Side-chain changes in a nanobody designed against a BrnT family toxin

The target, a bacterial BrnT family toxin: MHFTWDERKNALNKAKHGIRFETALLAFDDPLHLSRLERVVGGEERWQTLGSAGGVVLILVAHTYRDHAGQESVRIISARKATAHERKLYEQG

The starting nanobody, numbered sequentially along its chain: QVQLQESGGGLVQAGGSLRLSCTTSGFTSGNQAMSWFRQAPGEEREFVGAIYRRGGSTDYADSVKGRFTISRDNAKNTFYLQMNSLKTEDTAVYYCAKNEWAGASYRVSDIDYWGQGTQVTVSS

The predicted pose of the binder on its target:
Amino acid sequence: MHFTWDERKNALNKAKHGIRFETALLAFDDPLHLSRLERVVGGEERWQTLGSAGGVVLILVAHTYRDHAGQESVRIISARKATAHERKLYEQG
Amino acid sequence: QVQLQESGGGLVQAGGSLRLSCTTSGFTSGNQAMSWFRQAPGEEREFVGAIYRRGGSTDYADSVKGRFTISRDNAKNTFYLQMNSLKTEDTAVYYCAKNEWAGASYRVSDIDYWGQGTQVTVSS
């Protein structure tokens, strides 16, 4: 799985939410992560992934997903700390 | 998209065994949780069992407990339902299923993704 992002958006996300996308991608290594398809825009799937980054903080990552000839790619759009409601959802399993 | 496909159904005599497979694809194909449901003719879909993300724990309907076992092969994105000591009451279409977050649930109303189903027929 290949991760990409816009570096300007990465810097803005750090300024606004205190989270860099290099940290956000760790949520995808959480074996307990949850993902929900939000919508499909122009053949591109947009997802929300709820996962623990390094076992320290629970985050919600907004991202895309594409599968081109067996190559999976994810573009990270934004990342923020999970709300209390999202933590409850994550803990219910 | 999340896609689920069952295979391995067929005709088997009572007391026999059968193993169903559920192959998953799409972004959440690596998610380690799912549920098995079944539907007998003229009945509603009913929960059979689940395998969960947390520790790979499993849960089973009372009617199949001790006879059926759910397992997974994460390298193949495949889940299995091993059915032993089959009874005529086990005759049904078997479905693999995932909720909105691509996980397991024991309730039909929570399921967002269904496979097409595979027929299991147990003869006496």

All structures and changes in binding described here were predicted by computer, not measured in the lab.

1. The first change was W to F at position 101, in the binder's CDR3, where the tryptophan lay against target L34, S35, R36 and L89. This variant was predicted to be a far weaker binder than the baseline, the best design so far, which remained the starting sequence. It could not be placed reliably on the target. Phenylalanine is also aromatic, but its smaller ring probably could not cover the same surface.

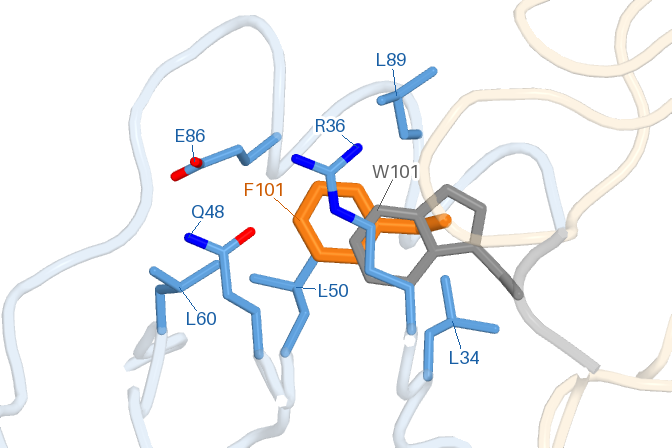
W to F at position 101, with the old side chain gray, the new one orange, and target residues including L34, R36 and L89 blue. In every panel, a dashed line is a polar contact in that particular model; the text follows the consensus of the predictions, so the two can differ.

2. In CDR1, G to A at position 26 added a methyl group to a residue that only grazed target Y65. Versus the baseline, this variant was expected to be about as good a binder, and it was not kept. A26 made no lasting target contact. Elsewhere, binder S29 and N31 gained hydrogen bonds to the backbones of target F28 and P31, respectively, and binder Y52 met target G93, all without evident benefit.

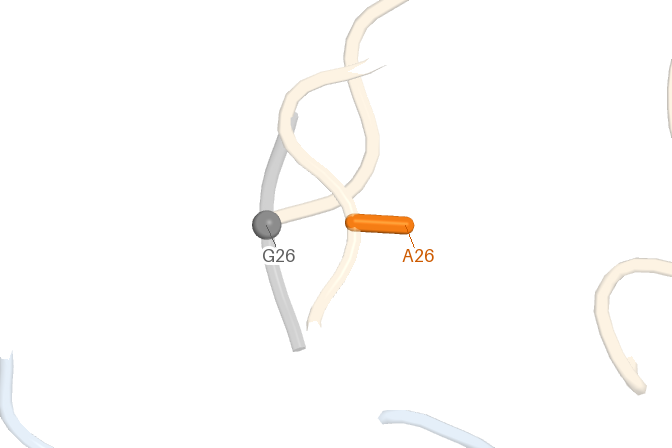
G to A at position 26, with the old binder overlaid on the new pose and no target residue close enough to draw.

3. R to Y at position 54 replaced a CDR2 arginine that touched target L32 and E91 and hydrogen-bonded to the backbone of target Y90. The change was predicted to make the binder far looser than the baseline and was dropped. No dependable binding arrangement emerged. A rigid, neutral ring presumably could not imitate arginine's flexible reach and charged tip.

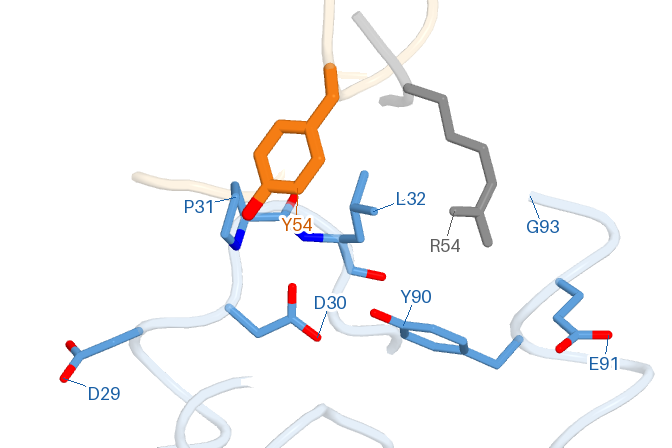
R to Y at position 54, overlaid on the baseline pose near target L32, Y90 and E91.

4. R to I at position 54 put a branched hydrocarbon in place of the same arginine, beside target L32, Y90 and E91. By prediction, this binder should bind less avidly than the baseline, so arginine stayed. The variant's placement was uncertain. Isoleucine might suit a leucine neighbour, but its side chain cannot donate a hydrogen bond to the target backbone.

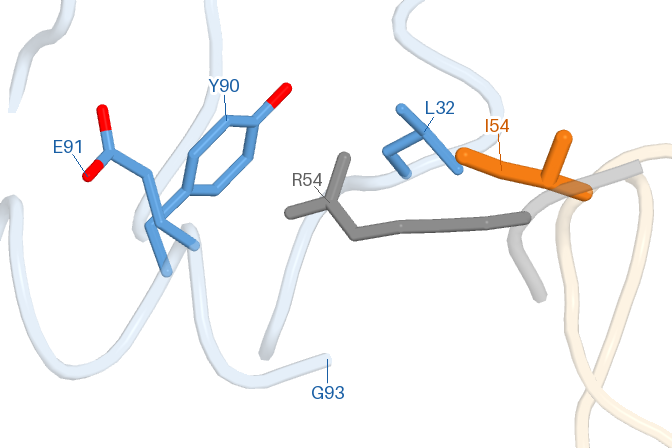
R to I at position 54, overlaid on the baseline pose near target L32, Y90, E91 and G93.

5. E to W at position 100 removed a CDR3 glutamate that rested against target R36 and formed a salt bridge with it. Modelling indicated impaired binding, and the change was set aside. There was no trustworthy complex to inspect, but lost charge pairing and the bulk of tryptophan were both plausible causes.

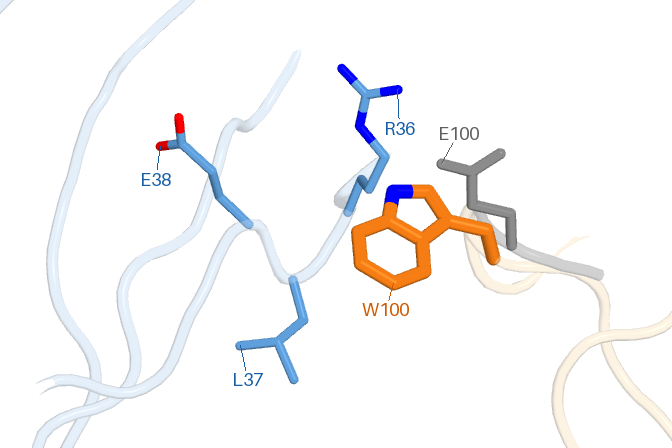
E to W at position 100, overlaid on the baseline pose beside target R36, L37 and E38.

6. E to D at position 100 shortened that partner of target R36 by one carbon. The variant was computed to be about as effective a binder as the baseline, which kept its glutamate. D100 preserved both the close contact and the salt bridge. Together with the tryptophan result, this suggested that negative charge mattered more here than exact length.

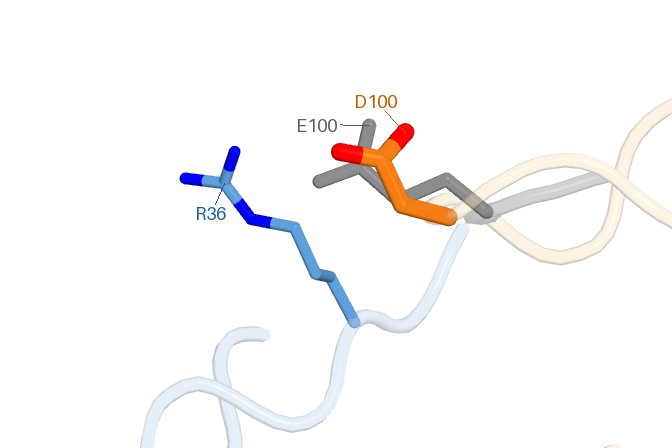
E to D at position 100, beside target R36.

7. F to M at position 27 replaced a CDR1 ring that only brushed target W47 and Y65. Versus the baseline, this variant was predicted to be the stronger binder, and it became the new baseline. M27 nestled against target F28, W47, H63 and Y65. Binder Y52 gained contact with target G93, while binder R53 lost its packing against target L32 and gained a hydrogen bond to the backbone of target Q92. Methionine's flexible chain and polarizable sulfur probably suited the cluster of aromatic rings.

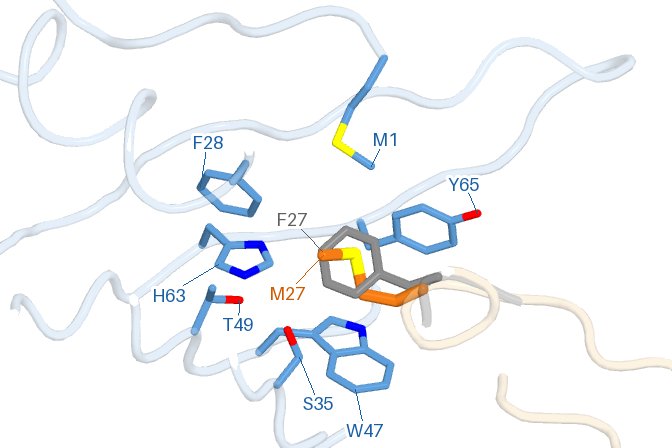
F to M at position 27, among target residues including F28, W47, H63 and Y65.

8. G to V at position 26 enlarged the neighbouring glycine, which now lightly touched target Y65 and E72. In the prediction, this made the binder far looser than the baseline, so glycine stayed. V26 found no stable partner, and binder V2 and T28 both lost contact with target W47, although binder N31 gained a backbone hydrogen bond with target P31. Since alanine had been tolerated earlier, valine's branching may have forced an unfavourable loop shape.

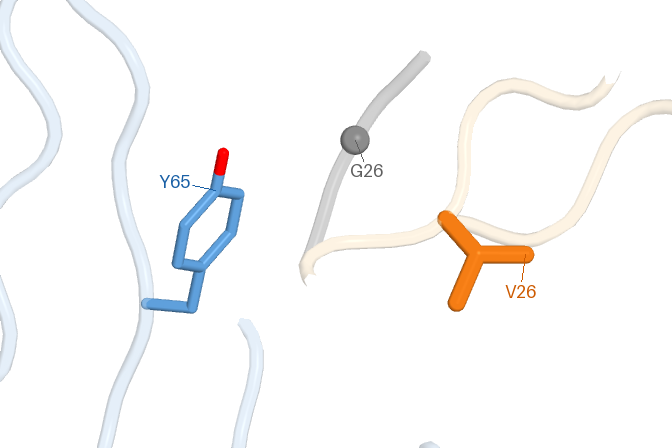
G to V at position 26, near target Y65.

9. G to V at position 103 altered a CDR3 glycine that had no consistent contact with the target. The resulting binder was expected to bind more avidly than the baseline, and the change was carried forward. V103 lay against target L34, L89 and Q92, probably burying hydrophobic surface that glycine had left open. Farther away, binder V2 reached target L37, and binder S29 and G30 hydrogen-bonded to target H33, while binder T28 lost contact with target W47.

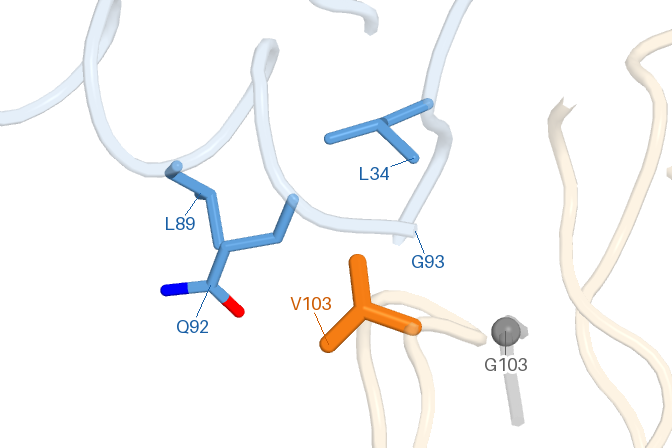
G to V at position 103, with target L34, L89, Q92 and G93.

10. A to I at position 104 changed the next CDR3 residue, whose backbone hydrogen-bonded to that of target G93. The model indicated improved binding, and this variant became the baseline. I104 kept the hydrogen bond and also pressed against G93, the target's last residue, as binder R54 now did too. The larger side chain may have helped hold the end of the target chain in place.

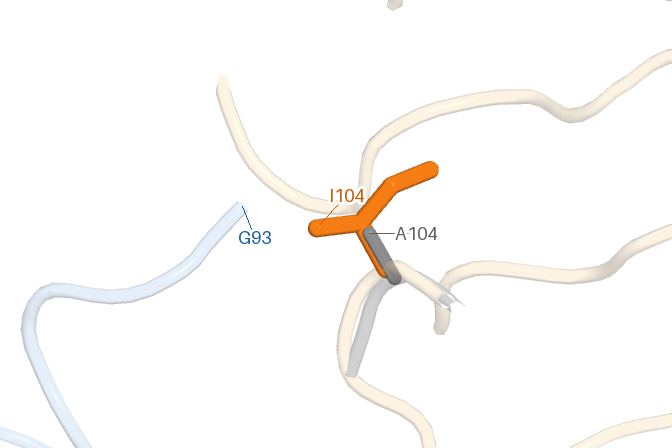
A to I at position 104, beside target G93.

11. M to F at position 27 restored the original ring where methionine now touched target M1, F28, S35, W47, H63 and Y65. As a variant of the baseline, it was a weaker predicted binder, so methionine stayed. F27 touched all the same residues plus target V74, while binder S29 lost its hydrogen bond to target H33. The contacts alone did not settle the cause, but the rigid ring may have fitted less comfortably despite its wider reach.

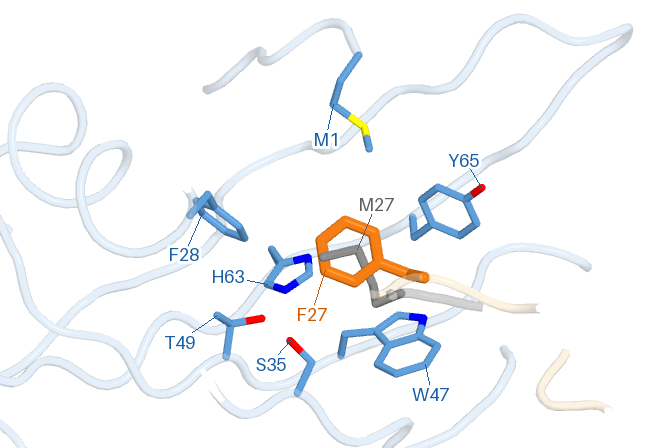
M to F at position 27, among target residues including M1, F28, W47 and Y65.

12. W to Y at position 101 exchanged the CDR3 tryptophan, now lying against target L34, S35, R36, Q48 and L89. Versus the baseline, the variant was modelled as much the weaker binder and was discarded. Y101 hydrogen-bonded to target R36 and still touched it and L89, but no longer reached L34, S35 or Q48. As with phenylalanine, a single ring seemed too small for this patch.

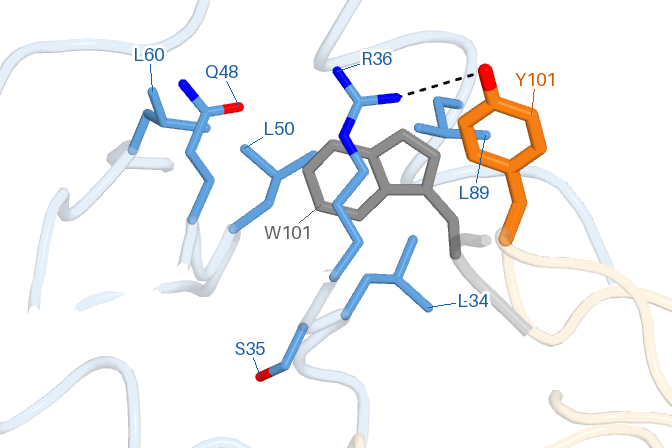
W to Y at position 101, with target residues including L34, R36, Q48 and L89.

13. R to I at position 54 was tried again on the updated baseline. Here the arginine touched target L32, E91 and G93 and hydrogen-bonded to the backbones of target Y90, E91 and Q92. The change was computed to make the binder far looser and was not kept. No reliable placement was found. The penalty was larger than before, perhaps because arginine now supported a broader hydrogen-bond network.

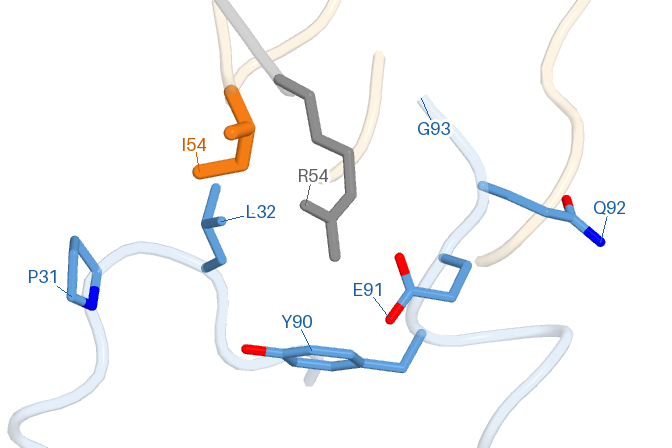
R to I at position 54, overlaid on the baseline pose near target L32, Y90, E91 and Q92.

14. Y to R at position 52 replaced a CDR2 tyrosine that leaned on target G93. This binder was expected to bind about as avidly as the baseline, which went unchanged. R52 kept the G93 contact, while binder M27 lost touch with target S35. Either long side chain apparently sufficed for this modest role.

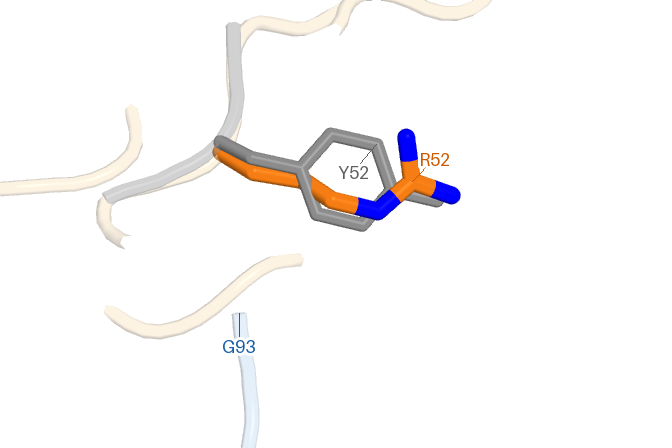
Y to R at position 52, beside target G93.

15. R to W at position 54 substituted a large aromatic group for the arginine that engaged target L32 and the stretch from Y90 to G93. The prediction was severely impaired binding, and arginine again stayed. The model could not settle on a complex. Alongside tyrosine and isoleucine, this suggested that bulk was no substitute for a positive group donating hydrogen bonds to backbone carbonyls at the end of a target helix.

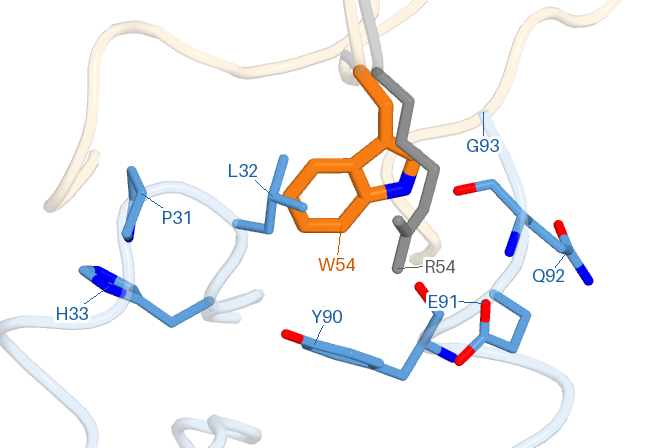
R to W at position 54, overlaid on the baseline pose near target L32, Y90, E91 and G93.

16. R to Y at position 53 changed the adjacent CDR2 arginine, which hydrogen-bonded to the backbones of target L32, Y90 and Q92 and touched target L32, L34 and G93. The variant was predicted to be a far weaker binder than the baseline and was dropped. Its position on the target was unresolved. Arginine had bridged two separate stretches of the target chain, which tyrosine's lone hydroxyl probably could not do.

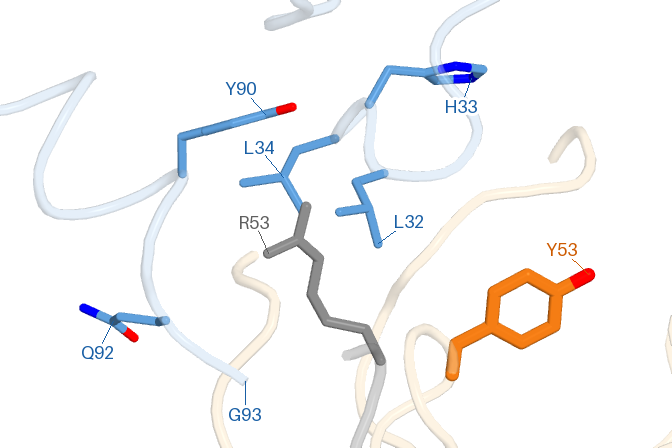
R to Y at position 53, overlaid on the baseline pose near target L32, L34, Y90 and Q92.

17. V to E at position 103 introduced a charge where the CDR3 valine met target L34, L89 and Q92. Versus the baseline, this was predicted to be by far the weaker binder, so valine stayed. E103 only skimmed target L89 and Q92. Binder R53 traded packing against target G93 for a backbone hydrogen bond with it, binder V2 lost target L37, and binder G30 lost its bond to target H33. Burying a carboxylate beside leucines was probably too costly.

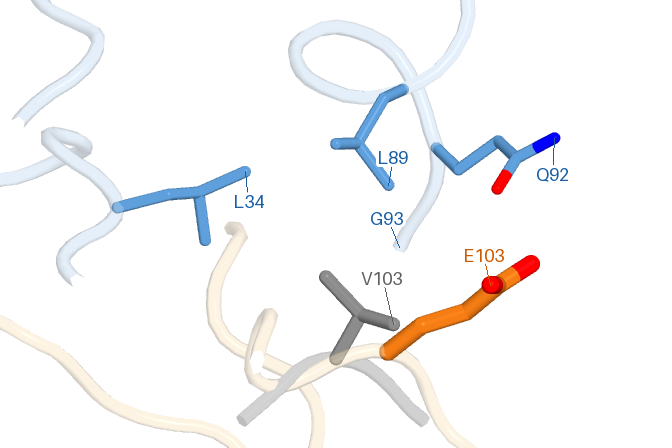
V to E at position 103, with target L34, L89, Q92 and G93.

The best design overall was variant 10, which combined F to M at position 27, G to V at position 103 and A to I at position 104. It was predicted to bind far better than the start, with a confidently modelled interface.

Its sequence: QVQLQESGGGLVQAGGSLRLSCTTSGMTSGNQAMSWFRQAPGEEREFVGAIYRRGGSTDYADSVKGRFTISRDNAKNTFYLQMNSLKTEDTAVYYCAKNEWAVISYRVSDIDYWGQGTQVTVSS

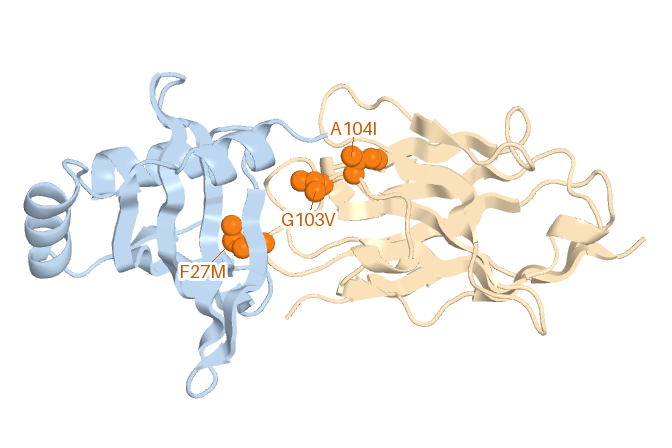
The whole final complex, with the target pale blue, the binder pale orange and the side chains that differ from the start as orange spheres.

For this target, the predictions favoured a binder with well-fitted hydrophobic side chains: flexible M27 among the target's aromatic rings, broad W101 across target L34 to R36 and L89, V103 against target L34 and L89, and I104 at the target's chain end. They also favoured arginines at binder positions 53 and 54 to hydrogen-bond to the target backbone, and an acidic residue, E or D, at position 100 to pair with target R36. Binder position 52 accepted Y or R, and position 26 accepted G or A. The predictions argued against valine at binder position 26, phenylalanine at 27, tryptophan at 100, smaller rings at 101, a negative charge at 103, and exchanging either arginine for the aromatic or hydrophobic residues tried.